# Redesigning a nanobody against a MazEF toxin

The target is the mRNA-degrading endonuclease toxin of a Streptosporangiaceae MazEF toxin-antitoxin module: MSPGDVWIVKHPVYGSEQVVLLSGALYNRQARVVFAAPVRTLVDSQGYSVPLSRGGYAAIDSMRMLAREDLIEQAGRLEEMDVTQIKIVLSVIFDLDID

The starting nanobody is: QVQLVESGGGPVEAGGSLRLSCAASGRISKNIVLAWFRQAPGKEREFLSVLYWRNGINSIADSVKGRFTMSRDPAKITVYLQMNGLKPEDTAVYYCAAKDLSGLPGLYSEKDYDDWGQGTQVTVSS

Structure prediction before any mutation:
Amino acid sequence: MSPGDVWIVKHPVYGSEQVVLLSGALYNRQARVVFAAPVRTLVDSQGYSVPLSRGGYAAIDSMRMLAREDLIEQAGRLEEMDVTQIKIVLSVIFDLDID
Amino acid sequence: QVQLVESGGGPVEAGGSLRLSCAASGRISKNIVLAWFRQAPGKEREFLSVLYWRNGINSIADSVKGRFTMSRDPAKITVYLQMNGLKPEDTAVYYCAAKDLSGLPGLYSEKDYDDWGQGTQVTVSS
């Protein structure tokens, strides 16, 4: 499980939903929860969303924790350029620098 | 507004190399994103590369991956486009563009960028 992996996950209200994983592979391997952003069909112009090459938008500022058991099946993986844009947006949201 | 000045263009033989520079000045956001585009005569501007200034995360378009690389000078607000293995079809005006990530979504289209340089001509002869 790596950043950019697309999963179908359980949702207590909607039954299931599509998400993109945001948390790193080493973290995901050892953690009880993973961090993911929902894939939407409509963009929130006031949010931090990434348009995806495969269609839809990853709503990065609507990320949430998911228990590992809520991951139903992998539905694909994002293109490298989409993953790069997600990393840039995460860097903005979390104010991350490199010296 | 951000002022962008490209330099380093000129004539070059096929198979040769050039390094383009883009110096940014003016009102510089800490969340500035810098990009390279090119425009051949009669064509639309083509995305080449993008770099997020604060941490250097960058991406290169598939069409030039392996030949072109984007980098930055951490001592000043300057980005570079290193172009190797140049071909006649690389002949174009090369543009630097900038945006603040607090603005519009997207990084890969001409319409995503607010500020543009004047361009620098690259001409690759056979």

The site on the toxin includes a helix bearing Met81, Gln85, Ile88 and Val92, an acidic tail with Asp95 and Asp97, and a loop-and-strand patch between Val43 and Tyr57. All structures and binding outcomes here are computed, and none comes from an experiment.

Each design mutates the working design, meaning the best nanobody so far. Numbering runs sequentially along each chain, without an antibody scheme.

## What does K30I/G106Y do?

Prediction: The pair is expected to hurt. Originally, Lys30 in CDR1 grazes target Asp95, and Gly106 in CDR3 grazes target Pro51 and Gln85. Tyrosine may be too bulky here, but the mutant cannot be placed reliably, so the cause is uncertain.

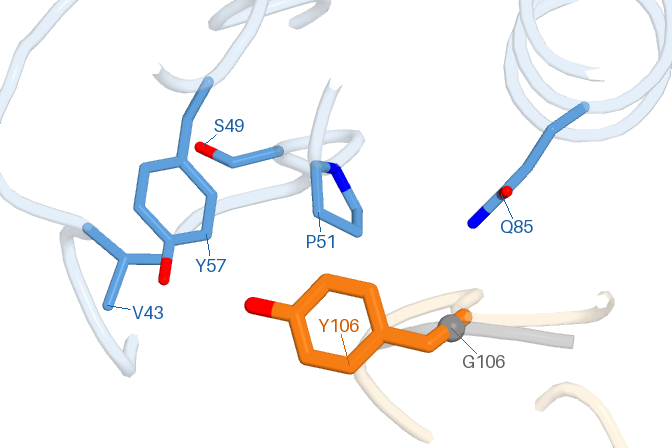
G106Y near target Pro51 and Gln85, with the old side chain gray, the new one orange and target residues blue. The close-ups each come from a single predicted structure, whose polar contacts are dashed; the text counts only contacts that most of the models share.

## How does R54N/I57K/L107F fare?

Prediction: These mutations are expected to hurt, and their modelled binding geometry is unreliable. In CDR2, asparagine cannot reproduce Arg54's salt bridges to target Asp95 and Asp97. Lysine also puts a positive charge where Ile57 rested against target Lys87 and Ile88, possibly causing repulsion.

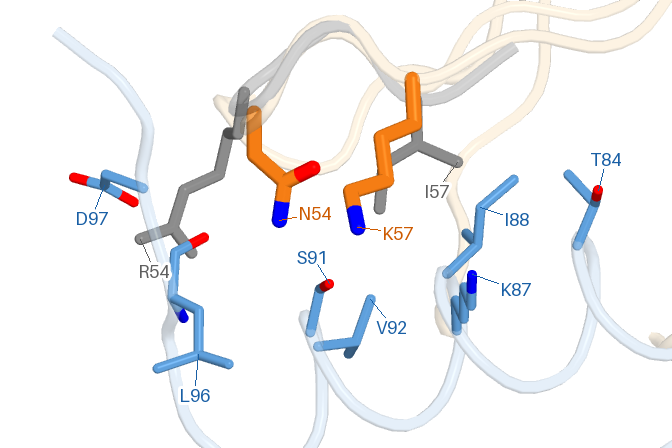
R54N/I57K overlaid on the earlier pose, near target Lys87, Ile88 and Asp97.

## What comes of L101Y/L104F?

Prediction: This CDR3 pair is expected to help, and is carried forward. Tyr101 keeps leucine's contacts with target Ile88 and Val92 and adds Val89. Phe104 brushes target Ser45, where leucine had no stable partner. Broader aromatic coverage may explain the gain, though neither mutation is tested alone.

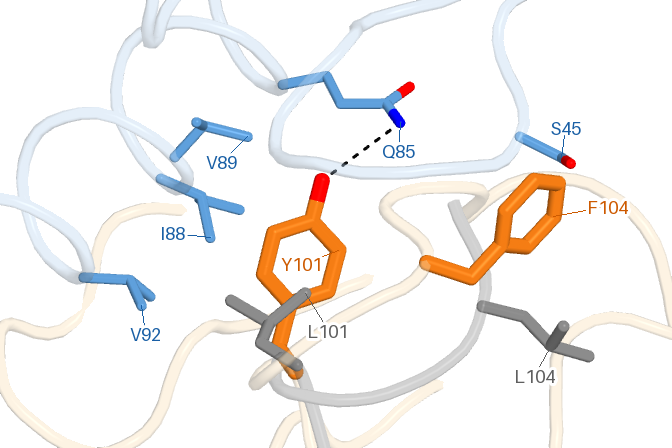
L101Y/L104F with target Ser45, Ile88, Val89 and Val92.

## What happens with Y52L/P105S/G106E?

Prediction: The trio is expected to help greatly, and joins the working design. Leu52 keeps target Ile88 but gives up tyrosine's contacts with Ser91 and Val92. Ser105 sheds proline's packing against target Ser49 and Val50 while retaining a backbone hydrogen bond to Gln85. Glu106 only skims target Pro51.

The gains appear elsewhere: Arg54 bonds to the backbone of target Leu96, Tyr101 reaches target Tyr48, and Phe104 meets target Val43. This suggests that the binder's loops settle into a better fit.

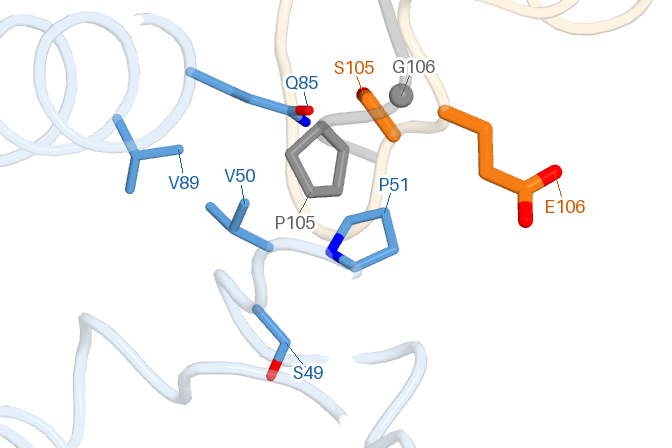
P105S/G106E with target Ser49, Val50, Pro51 and Gln85.

## Does Y101R/S102G/G103V help or hurt?

Prediction: It is expected to hurt badly. Tyr101 lay against target Tyr48, Ile88, Val89 and Val92 and hydrogen-bonded to Gln85, whereas arginine finds no lasting contact. Val103 meets target Gly47, but Phe104 loses target Val43, Ser49 and Pro51. A charged side chain at 101 probably suits this greasy surface poorly.

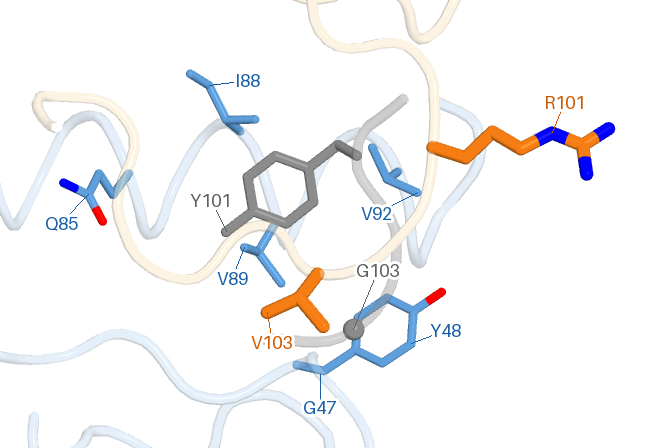
Y101R/G103V with target Gly47, Tyr48, Ile88 and Val92.

## What about S102R/S105P/E106G?

Prediction: This set, which restores the original residues at 105 and 106, is expected to hurt. Pro105 lacks serine's backbone bond to target Gln85, while Arg102 and Gly106 make only glancing contacts. Tyr101 loses target Tyr48 and Val92, and Phe104 its backbone bond to target Gly47, suggesting that CDR3 shifts.

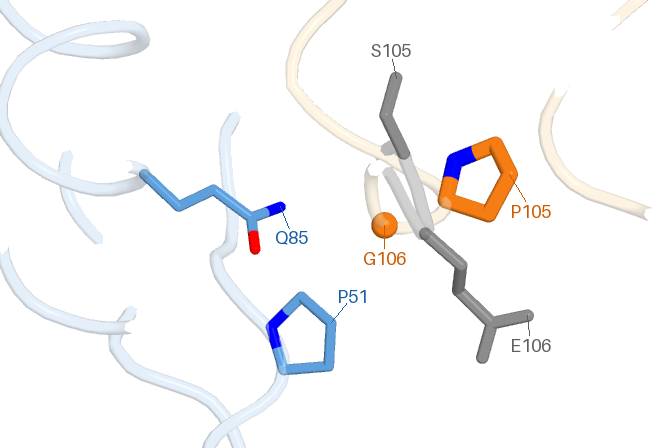
S105P/E106G with target Pro51 and Gln85.

## How does S59P/S105H/Y108W compare?

Prediction: The combination is expected to hurt. Pro59 adds target Ile88 to serine's Thr84 contact, and His105 preserves the backbone bond to target Gln85. However, Trp108 lacks tyrosine's hydrogen bond to the backbone of target Met81, and Tyr101 slips off target Tyr48. These losses may outweigh the added packing.

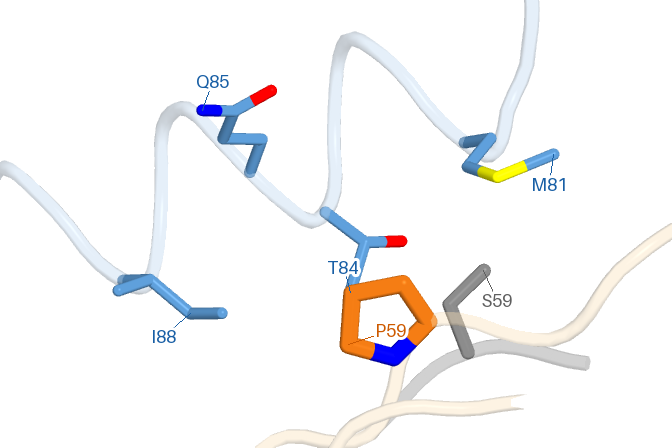
S59P with target Thr84 and Ile88.

## What does K30H/Y101R/L107A change?

Prediction: Together, these are expected to hurt severely. Arg101 again abandons tyrosine's contacts, and His30 drops lysine's salt bridge to target Asp95. Ala107 still touches target Gln85, but CDR3 loses backbone bonds to target Gly47 and Gln85. Arg101 is a likely culprit, though it is not isolated.

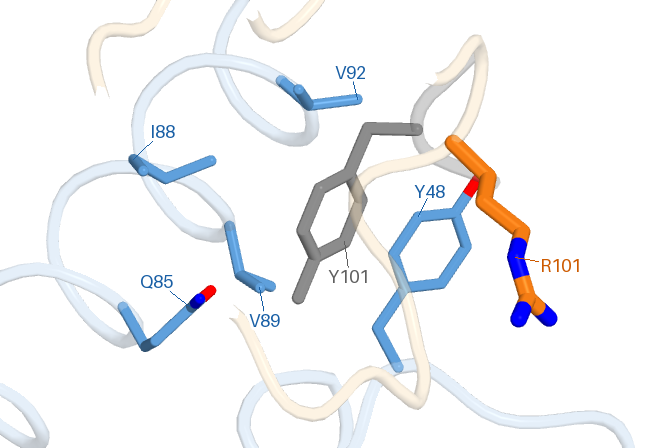
Y101R with target Tyr48, Gln85, Ile88 and Val92.

## Where does Y101F/F104W/Y108F lead?

Prediction: These aromatic swaps are expected to hurt a great deal. The rings keep their packing partners, but hydrogen bonds vanish: from 101 to target Gln85, from 104 to the backbone of target Gly47, and from 108 to that of target Met81. Packing alone seems insufficient here.

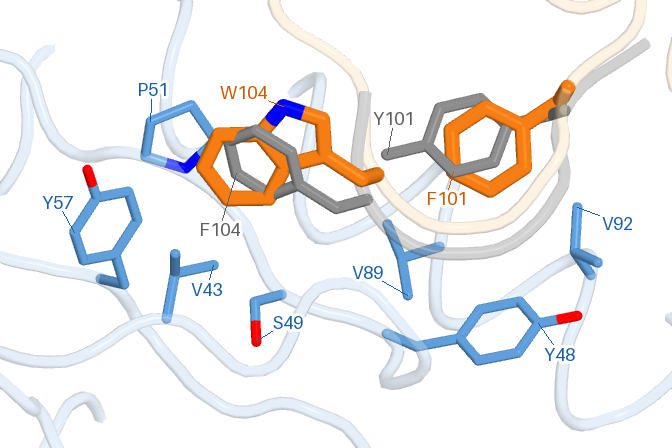
Y101F/F104W with target Val43, Tyr48, Pro51 and Val92.

## And Y101F/F104W/Y108M?

Prediction: This version is also expected to hurt. The same hydrogen bonds disappear, as does Ser105's to target Gln85, while Met108 still rests on target Met81. Only position 108 differs from the previous design, so the milder setback favors methionine over phenylalanine in this setting. The contacts do not clearly show why.

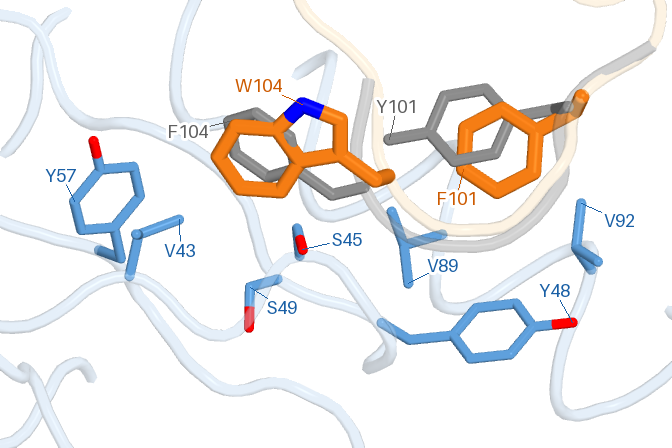
Y101F/F104W with target Ser45, Tyr48, Tyr57 and Val89.

## What follows from N31S/N55L/Y108S?

Prediction: The changes are expected to hurt. Ser31 scarcely reaches target Val92, which asparagine packed against. Leu55 lies along the target's tail but cannot make asparagine's hydrogen bond to target Ser91. Ser108 loses target Met81 altogether, presumably because its hydroxyl sits on too short a side chain.

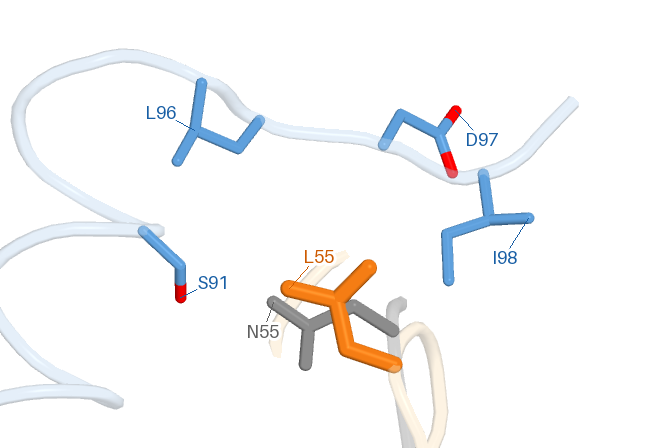
N55L with target Ser91, Asp97 and Ile98.

## What is the effect of R54P/Y108F?

Prediction: This pair is expected to hurt sharply. Pro54 gains a backbone bond to target Ile98 but forfeits arginine's salt bridges to Asp95 and Asp97 and its bonds to the Asp95 and Leu96 backbones. Phe108 cannot hydrogen-bond to target Met81, so polar anchors are lost at both ends of the helix.

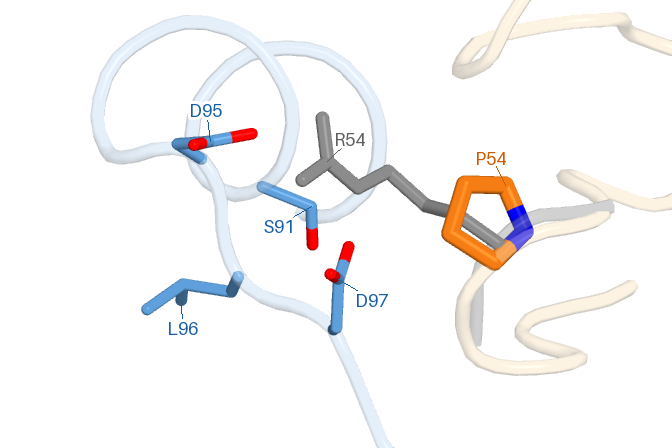
R54P with target Asp95, Leu96 and Asp97.

## Does R54K/Y101F help or hurt?

Prediction: Though conservative, it is expected to hurt. Lys54 keeps the salt bridge to target Asp95 and finds the Ser91 and Ile98 backbones, but loses the Asp97 bridge. Arginine's broader charged group may span the aspartates better. Phe101 gives up target Ile88 and the Gln85 hydrogen bond.

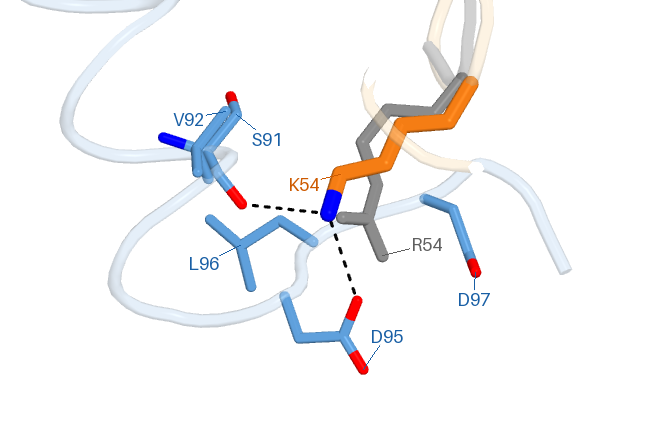
R54K with target Ser91, Asp95 and Asp97.

## How does R54K/L107E fare?

Prediction: These mutations are expected to hurt substantially. Lys54 behaves as before. Glu107 touches target Gln85 as leucine did, but Tyr101 loses its bond to that residue and Phe104 leaves target Ser49. A charge at 107 may unsettle CDR3.

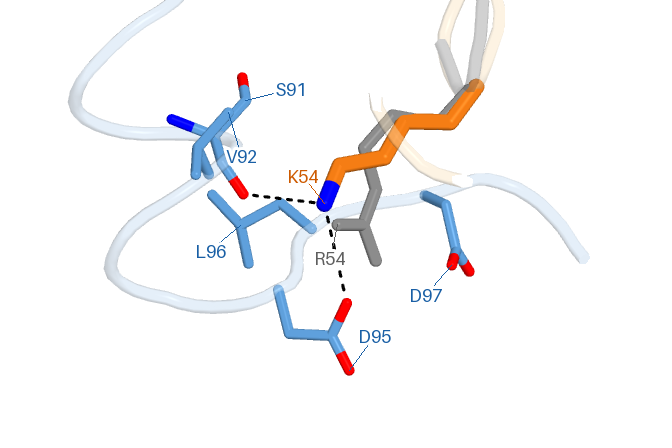
R54K beside target Val92, Asp95 and Asp97.

## What happens with S102R/L107I?

Prediction: The pair is expected to help, and enters the working design. Arg102 only grazes target Tyr48, like serine, and Ile107 meets target Gln85, like leucine. Lys30 even loses its salt bridge to target Asp95, so the contacts leave this gain unexplained.

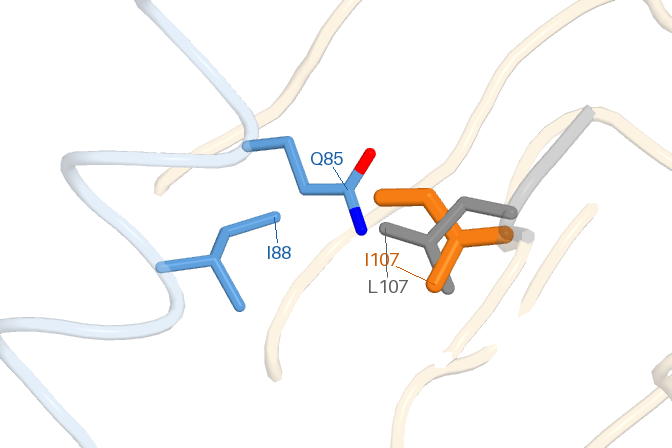
L107I with target Gln85 and Ile88.

## What comes of N55K/Y108F?

Prediction: This combination is expected to hurt. Lys55 trades asparagine's hydrogen bonds with target Ser91 and Leu96 for one to the Asp97 backbone and a salt bridge to Asp99. Arg54 loses its bridge to target Asp97, and Phe108 lacks the bond to target Met81. The new tail contacts apparently do not compensate.

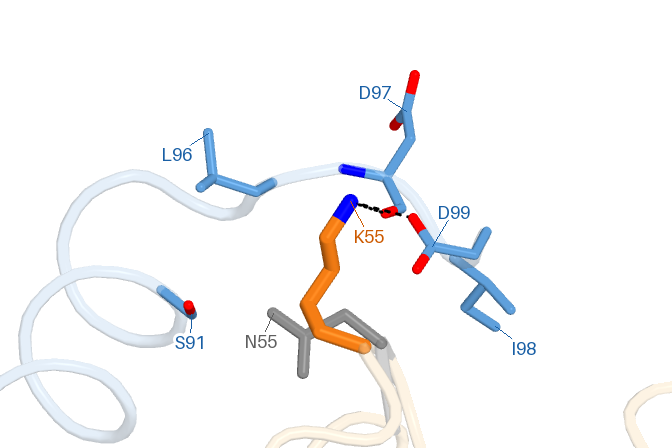
N55K with target Ser91, Leu96, Asp97 and Asp99.

## What does R54P/F104L do?

Prediction: It is expected to hurt considerably. Pro54 merely brushes the target's tail, without arginine's salt bridges. Leu104 retains most of phenylalanine's contacts but loses the packing and backbone bond with target Ser45. The loss at 54 looks larger, though both may contribute.

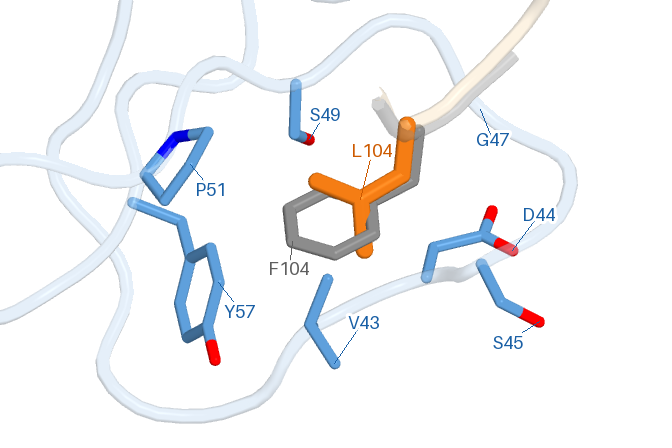
F104L with target Val43, Ser45, Pro51 and Tyr57.

## How does R54K/Y101T compare?

Prediction: These swaps are expected to hurt heavily. Lys54 bridges to target Asp95 but not Asp97. Of tyrosine's partners, Thr101 keeps only target Val92, and Gly103 loses its backbone bond to target Tyr48. Threonine is probably too small to span the helix and loop.

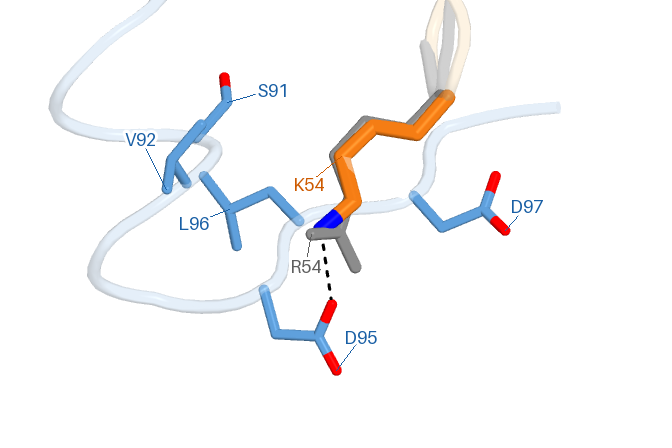
R54K near target Asp95, Leu96 and Asp97.

## The final design

The best design carries Y52L/L101Y/S102R/L104F/P105S/G106E/L107I. Its interface is confidently modelled, and it is predicted to bind far better than the start.

Its sequence is: QVQLVESGGGPVEAGGSLRLSCAASGRISKNIVLAWFRQAPGKEREFLSVLLWRNGINSIADSVKGRFTMSRDPAKITVYLQMNGLKPEDTAVYYCAAKDYRGFSEIYSEKDYDDWGQGTQVTVSS

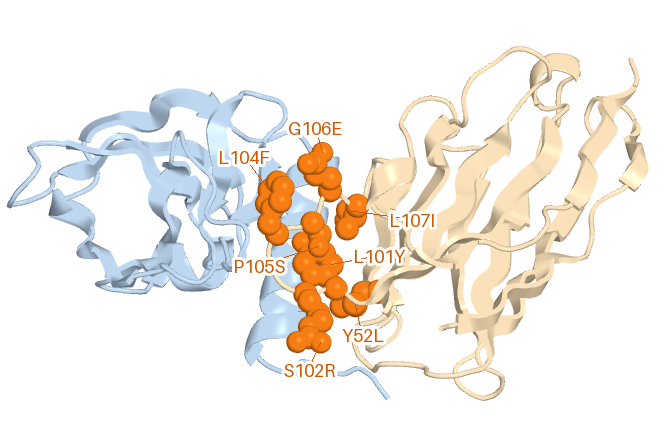
The final complex, with the target pale blue, the binder pale orange and mutated side chains as orange spheres.

## What this target wants

The predictions favor hydrophobic packing secured by hydrogen bonds. Binder Tyr101 covers target Tyr48, Ile88, Val89 and Val92 while bonding to Gln85. Phe104 fits the target patch around Val43 and Pro51, and Tyr108 both packs against and bonds to target Met81. At the acidic tail, the preferred residues are Arg54, pairing with target Asp95 and Asp97, and Asn55, bonding to target Ser91.

Around these anchors, the models favor Leu52, Ser105 and Glu106 as a set, and Arg102 together with Ile107. They disfavor designs that replace Arg54, put a charged or small residue at 101, resize Phe104, or strip the hydroxyl from Tyr101 or Tyr108. Because the mutations come in groups, these individual preferences remain inferences.